Designing a minibinder for a Sigma 54 modulation/S30EA-like ribosomal protein

A tyrosine stands on a helix of the target, offering a ring to pack against and a hydroxyl for hydrogen bonds. The site also includes a short strand and a histidine on a small helical turn. The target is the Sigma 54 modulation/S30EA-like ribosomal protein from Acidimicrobiales, and the binder is a miniprotein of 82 residues. All structures and binding outcomes here are predicted, not measured.

Target sequence: MTDHPPIVAEALTVHGTLYPDEYAALIEHWSKLDHRLRSFDRHSIGLDLHVHDRDTSSQRVILEATIPGFAPFVAKDDSRDLGASLNHVRDEMIRQLGDAKNKTEPRNNRRLRRTARRSSPDA

Starting binder: ESPAGRAARGVLYELGRIKPEEVPIMAPFSLAKIGRLVDLAARADDEERAKLERWIARVRRALRELVRANREWERRERRRGN

The two are predicted to dock like this:
């Protein structure tokens, strides 16, 4: 038994139809997303899962993540296979969150000017 | 509306969609969300904390009503299952 619930369990709001067994399984299967979310302040994370028009040709899954300091993260899938859609939006969200952390490093913009500025502090 | 207020509305929305027979599976997740709202209230300044505590009270009331509905549903099921 852990001392703290998974971040996904605390932060997720489900809009639309997801049955209780599916909800419980989703929390378990989304442990890799939970792991990625630990890189951020857990109390500030918002997660919204939308399941539209379930079991129709218009079925659509949307996962949104809201984290202060970042533009909203959005992953979508239109597959009629709900399980596949949930896995896809999970994996795409993991990728987007990883990319957002990497983008905060201004590596390429800074190395071009280092030699131009070094000469001043010769003393 | 504050981000924590939106989160509290989301919990109320989900609680309104949980059927009485689903309570044993879903209540632990509802409780985890309430725990986070309580943590957020503890971290907030006095003004924001007061707002969050009102939302938390609404959420707790909704959960209590759902638990009562589950217990009534369980009593009816025992009568049918006998």
């Amino acid at each position: 038994m852990t001392d703290h619930p998974p971040i996904v369990a605390e932060a997720l709001t489900v809009h639309g139809t997801l049955y209780p067994d599916e909800y419980a399984a989703l929390i378990e299967h989304w442990s890799k997303l939970d792991h990625r979310l630990r890189s951020f302040d857990r109390h500030s994370i918002g997660l919204d899962l939308h399941v539209h028009d379930r079991d129709t040709s218009s079925q659509r899954v949307i996962l949104e993540a809201t984290i202060p300091g970042f533009a909203p993260f959005v992953a979508k899938d239109d597959s009629r296979d709900l399980g596949a859609s949930l896995n896809h939006v999970r994996d795409e969200m993991i990728r987007q969150l990883g990319d957002a952390k990497n983008k905060t490093e201004p590596r390429n913009n800074r190395r071009l000017r280092r030699t131009a500025r070094r000469s001043s502090p010769d003393a | 509306e504050s981000p924590a207020g939106r989160a509290a509305r989301g919990v109320l929305y989900e609680l309104g969609r949980i059927k009485p027979e689903e309570v044993p599976i879903m209540a632990p997740f509802s409780l985890a969300k309430i725990g986070r709202l309580v943590d957020l209230a503890a971290r907030a300044d006095d003004e924001e904390r007061a707002k969050l505590e009102r939302w938390i009270a609404r959420v707790r009331r909704a959960l209590r009503e759902l638990v009562r509905a589950n217990r009534e549903w369980e009593r009816r099921e025992r009568r049918r299952g006998n």

The binder's first helix lies along target residues Thr13 to Gly16. Its second runs from the target's Pro20 and Tyr23, past Glu10, to His43. Each candidate makes one substitution in the working design, meaning the best design so far.

Binder Arg36, on the second helix, rests against the target's Glu10 and Ala11 and hydrogen bonds to the backbone of His43 and Ile45. What does Arg36 to Tyr do?

Result: The candidate is far less likely to bind, by the model, and no reliable complex emerges. A stiff ring probably cannot reproduce the reach and hydrogen bonding of arginine's guanidinium group. Arg36 stays.

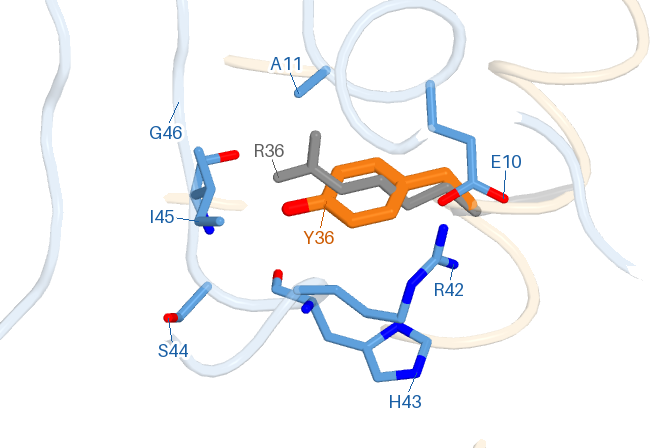
Arg36 to Tyr, overlaid on the earlier pose, with the old side chain gray, the new one orange, and target Glu10, Ala11 and Arg42 to Gly46 blue. Only one of the repeated predictions is pictured each time, with dashes for its possible hydrogen bonds; a bond that most other predictions lack is treated as absent in the text.

Binder Ala7, on the first helix, makes no lasting contact with the target. How does Ala7 to Phe fare?

Result: It comes out ahead in the prediction and becomes the working design. The ring lies against target Ala11 and Thr13, and binder Arg36 adds a hydrogen bond to the backbone of target Arg42. Phenylalanine plausibly covers surface that a methyl group cannot reach.

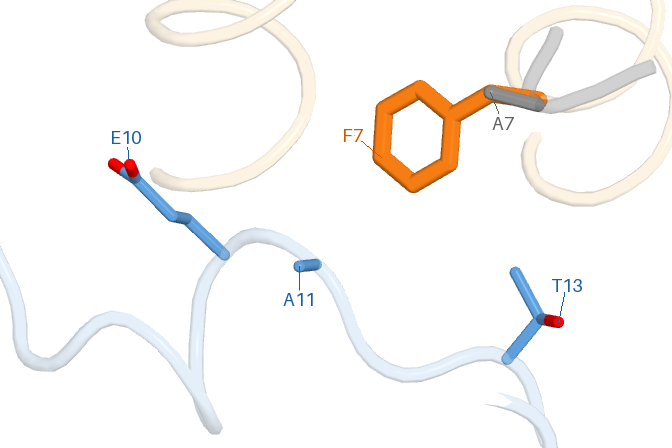
Ala7 to Phe, with target Glu10, Ala11 and Thr13.

Binder Ser30, on the second helix, also lacks a regular partner on the target. What follows from Ser30 to Met?

Result: A large predicted gain, and Met30 is carried forward. The methionine only grazes target Tyr23, but binder Glu14 now hydrogen bonds to that tyrosine, and binder Arg17 to the backbone of target Gly16. Glu14 gives up a bond to the backbone of target Val14, and binder Phe7 leaves target Thr13. The benefit may come mostly from how the neighbors settle.

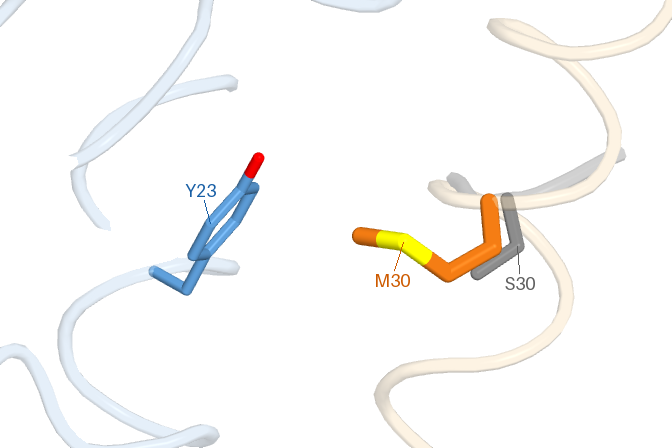
Ser30 to Met, with target Tyr23.

Binder Lys33 leans on the target's Glu10 and hydrogen bonds to both Tyr23 and the backbone of Leu12. What is the effect of Lys33 to Tyr?

Result: It is predicted to be very harmful, and the binder can no longer be placed with confidence. Lysine's slender chain probably brings its amino group to a spot that a bulky ring cannot use. Lys33 remains.

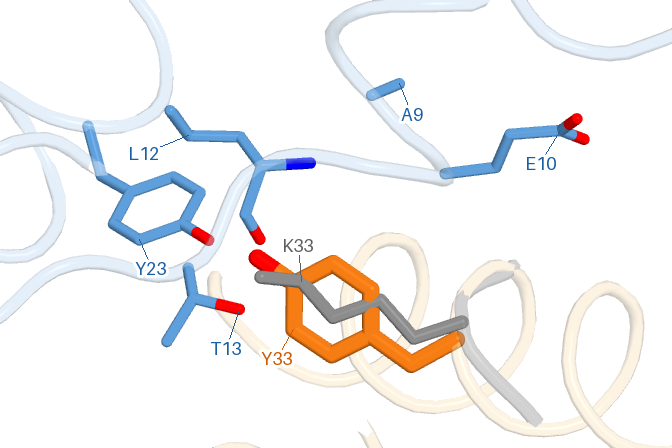
Lys33 to Tyr, overlaid on the earlier pose, with target Glu10, Leu12 and Tyr23.

Binder Arg36 now bonds to the target backbone at Arg42, His43 and Ile45, while still lying across Glu10 and Ala11. What happens with Arg36 to Met, another long, flexible side chain?

Result: The candidate comes out far behind in the prediction, with no dependable binding position. Methionine can imitate arginine's hydrocarbon stem but has no charged, hydrogen-donating tip, which suggests that the tip matters.

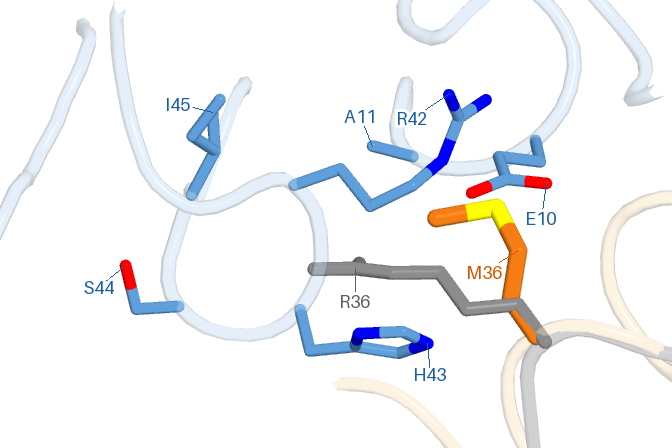
Arg36 to Met, overlaid on the earlier pose, with target Glu10, Ala11 and Arg42 to Ile45.

Binder Met30 just brushes target Tyr23. Where does Met30 to Leu, a hydrophobic residue of similar size, leave the design?

Result: Predicted affinity decreases sharply, so Met30 stays. Leucine makes no consistent target contact, and the bond from binder Glu14 to target Tyr23 disappears. Methionine's unbranched shape may support that arrangement in a way that hydrophobicity alone does not.

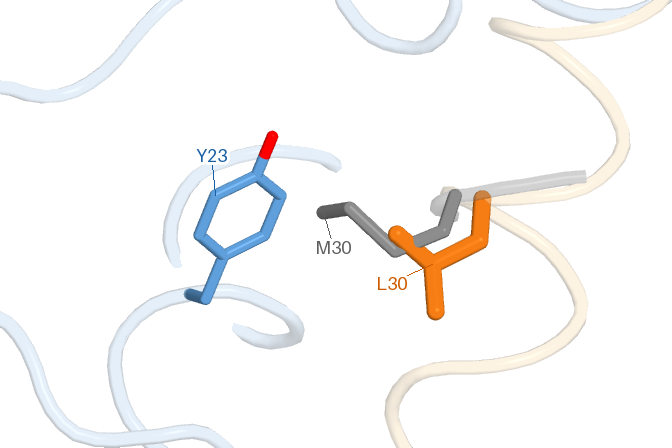
Met30 to Leu, with target Tyr23.

Binder Glu14 sits against the target's Thr13 and Val14 and hydrogen bonds to Tyr23. How does Glu14 to Asp, which keeps the charge, compare?

Result: A large predicted loss. Aspartate falls out of steady contact, and binder Lys33 also loses its bond to target Tyr23, although binder Ala32 gains contact with target Ala9. Being one methylene shorter, aspartate probably cannot span the gap.

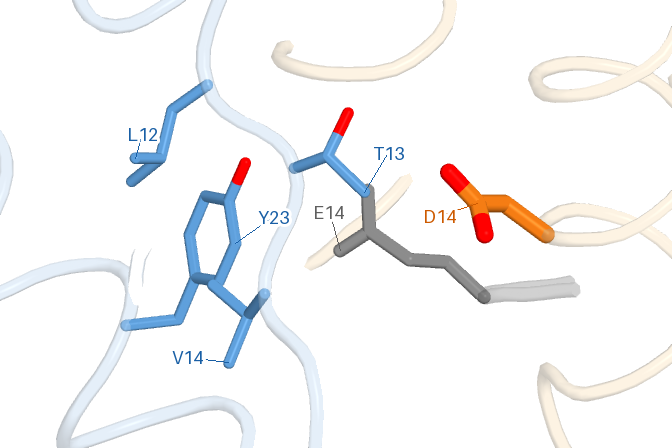
Glu14 to Asp, with target Leu12, Thr13, Val14 and Tyr23.

Binder Arg36 combines packing at target Glu10 and Ala11 with backbone bonds around target His43. What comes of Arg36 to Leu?

Result: This candidate is much less likely to bind, by the model, which finds no convincing way to dock it. Leucine is shorter and nonpolar, so it presumably leaves those backbone groups without a partner.

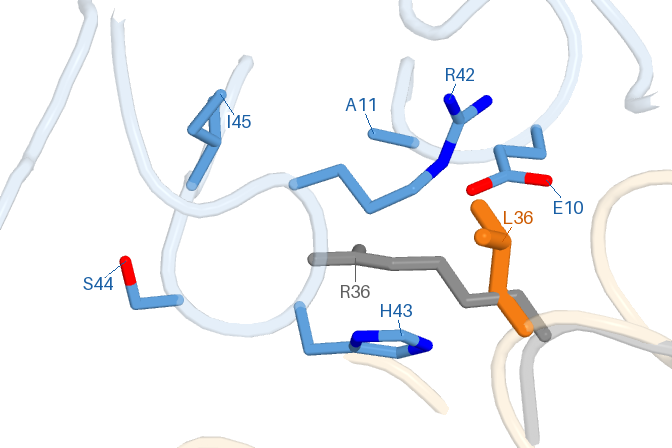
Arg36 to Leu, overlaid on the earlier pose, with target Glu10, Ala11 and Arg42 to Ile45.

Farther along the second helix, binder Arg43 lies against target His43, which happens to share its number. What does Arg43 to Asn bring?

Result: A predicted loss, and Arg43 is kept. Asparagine has no stable contact with the target, probably because it is too short to reach the histidine.

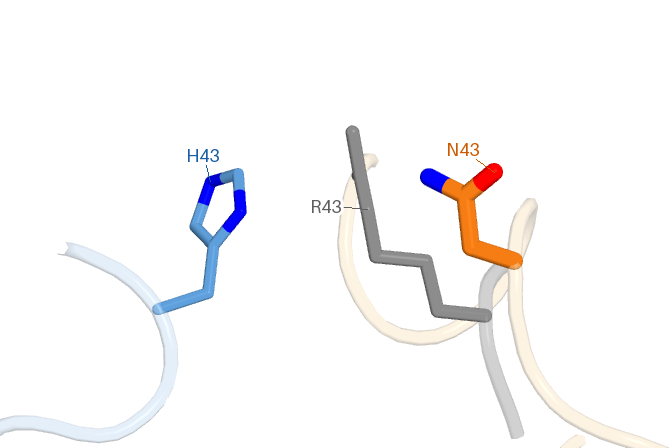
Binder Arg43 to Asn, with target His43.

Binder Met30 has only its light touch on target Tyr23. What happens with the much bigger side chain of Met30 to Trp?

Result: It comes out behind in the prediction. Tryptophan finds no regular contact. Binder Glu14 loses target Tyr23 and Thr13 and returns to the Val14 backbone, while binder Phe7 regains target Thr13. Of serine, leucine, tryptophan and methionine, only methionine comes with the bond between Glu14 and Tyr23, which may explain its advantage.

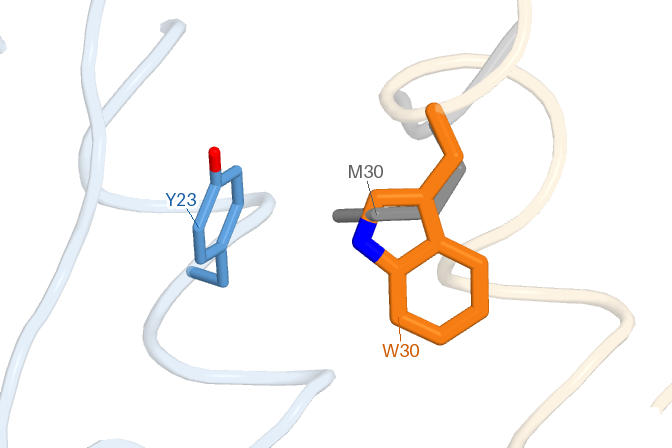
Met30 to Trp, with target Tyr23.

Binder Asp39 makes only glancing contact with target His43. How does Asp39 to His turn out?

Result: Predicted affinity decreases, and Asp39 stays. The new histidine both presses against target His43 and hydrogen bonds to it, but binder Arg43 loses its contact there. The two binder residues may be competing for the same partner, so a new hydrogen bond need not be a net benefit.

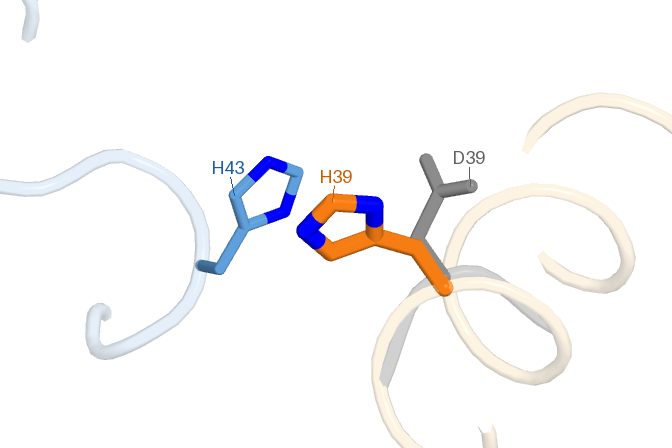
Asp39 to His, with target His43.

Binder Arg43 meets the ring of target His43. What if it becomes a ring itself, through Arg43 to Tyr?

Result: The substitution is predicted to be harmful. Tyrosine keeps the contact with His43, and binder Arg36 even gains a salt bridge with target Glu10, so the contacts do not explain the loss. Arginine's positive charge may be useful near target Asp41, its salt bridge partner in the starting design.

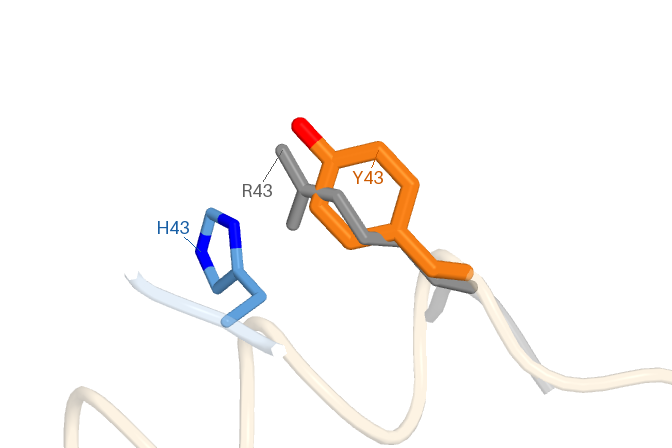
Binder Arg43 to Tyr, with target His43.

Binder Phe7 covers target Ala11. What difference does one added hydroxyl make in Phe7 to Tyr?

Result: The candidate is less likely to bind, by the model, and Phe7 is retained. Tyrosine touches target Glu10 and Ala11 and bonds to the Glu10 backbone. However, binder Glu14 and Lys33 both lose their bonds to target Tyr23, with Glu14 turning to the backbone of target Val14. Satisfying the new hydroxyl may shift the binder at the expense of those bonds.

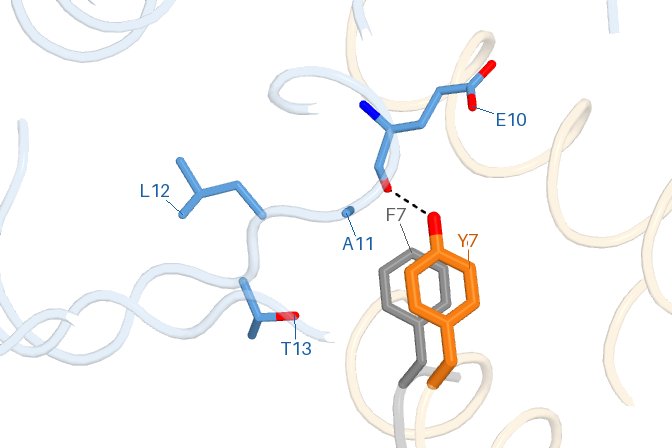
Phe7 to Tyr, with target Glu10, Ala11, Leu12 and Thr13.

Binder Phe29 nestles against Tyr23, Ala24 and Ile27 on the target helix. What is the outcome of Phe29 to Val?

Result: Predicted affinity decreases greatly. Valine still reaches Tyr23 and Ile27 but loses Ala24. The smaller side chain probably leaves this hydrophobic patch underfilled, and its branching close to the backbone is also less suited to a helix.

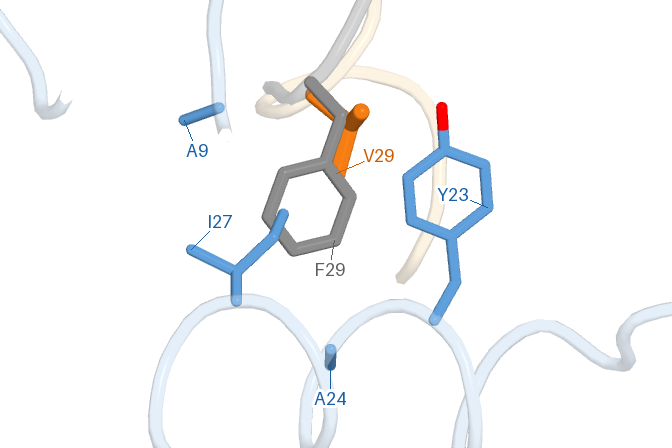
Phe29 to Val, with target Ala9, Tyr23, Ala24 and Ile27.

Binder Arg43 still rests on target His43 in the working design. How does the broad ring system of Arg43 to Trp perform?

Result: It comes out behind in the prediction. Despite its size, tryptophan forms no persistent target contact, suggesting that bulk cannot replace a flexible, charged side chain here.

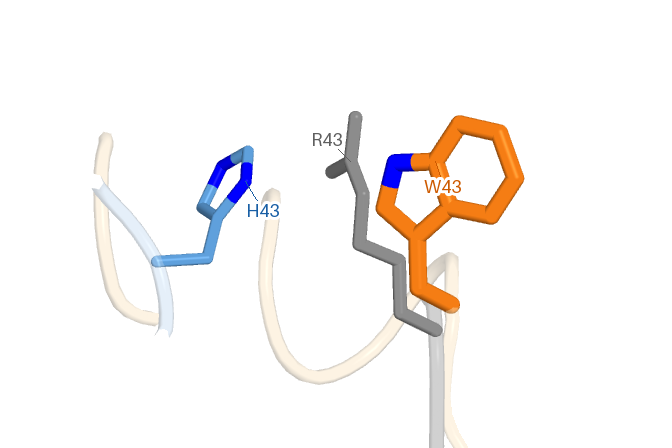
Binder Arg43 to Trp, with target His43.

Binder Arg36 continues to link target Glu10 and Ala11 with the backbone of Arg42, His43 and Ile45. What does Arg36 to Tyr do now that the binder carries Phe7 and Met30?

Result: Again a large predicted loss, with no trustworthy complex. The gains elsewhere apparently cannot make up for removing arginine's backbone bonds.

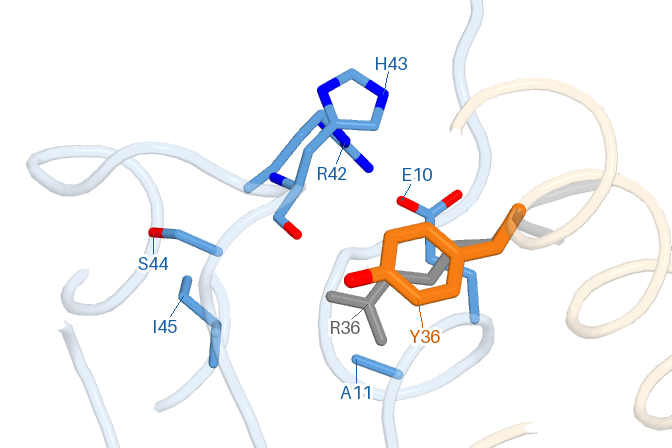
Arg36 to Tyr, overlaid on the working design's pose, with target Glu10, Ala11 and Arg42 to Ile45.

What happens when binder Arg43, the neighbor of target His43, becomes small and polar through Arg43 to Thr?

Result: It is predicted to be harmful, and threonine does not hold contact with the target. Asparagine, tyrosine, tryptophan and threonine all trail arginine, consistent with a preference for length and positive charge together.

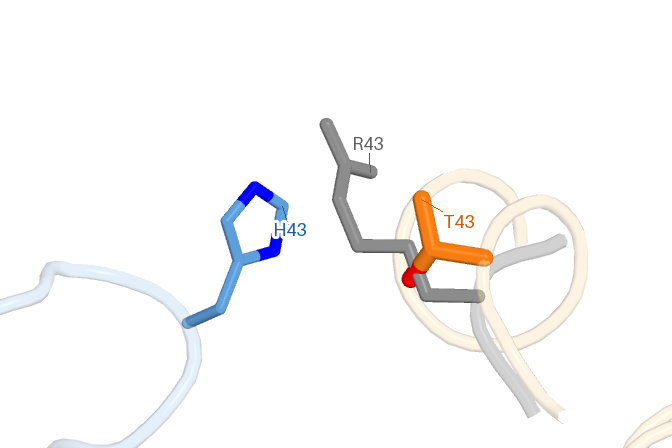
Binder Arg43 to Thr, with target His43.

Binder Ala32, on the second helix, only skims target Ala9 and Glu10. How does Ala32 to Ile fare?

Result: Predicted affinity increases, and Ile32 joins the working design. It fits against target Pro5, Ala9 and Glu10. Binder Arg17 and Arg36 lose their bonds to the backbone of target Gly16 and His43, respectively, but the added nonpolar packing seems to outweigh that cost.

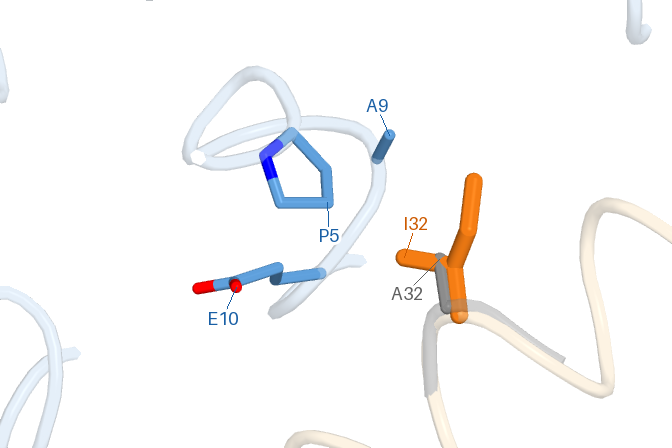
Ala32 to Ile, with target Pro5, Ala9 and Glu10.

The best design overall combines Ala7 to Phe, Ser30 to Met and Ala32 to Ile. It comes out far ahead of the start in the prediction, and its interface is modelled with confidence.

Final binder: ESPAGRFARGVLYELGRIKPEEVPIMAPFMLIKIGRLVDLAARADDEERAKLERWIARVRRALRELVRANREWERRERRRGN

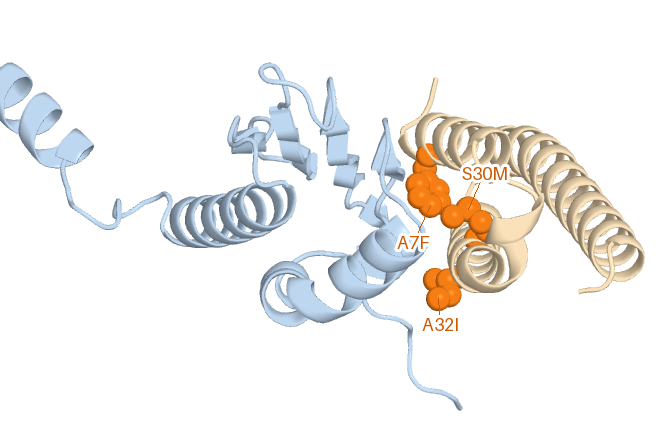
The final complex, with the target pale blue, the binder pale orange and the side chains that differ from the start as orange spheres.

What, then, does this target want from a binder? The predictions favor long polar side chains at binder positions 14, 33 and 36. Glu14 and Lys33 both hydrogen bond to target Tyr23, while Lys33 also reaches the target backbone at Leu12, and Arg36 reaches it at Arg42 and Ile45. Binder Arg43 is preferred too, though replacing it costs less. In the final design it lies on target His43 and forms a salt bridge with Asp41.

Around these, the predictions favor well-fitted hydrophobic residues: binder Phe29 on target Tyr23, Ala24 and Ile27, binder Ile32 on target Pro5, Ala9 and Glu10, and binder Phe7 on target Glu10 and Ala11. Binder position 30 does best with methionine, probably through its effect on neighbors. Other contacts, including those around target Pro20 and the salt bridge from binder Arg6 to target Asp48, are not tested by these substitutions.

The predictions disfavor replacing binder Arg36 or Arg43 with uncharged residues, putting a ring at position 33, and shortening Glu14 or Phe29. They also count against new hydrogen bonds at binder positions 7 and 39 that come at the cost of existing contacts with the target's Tyr23 or His43.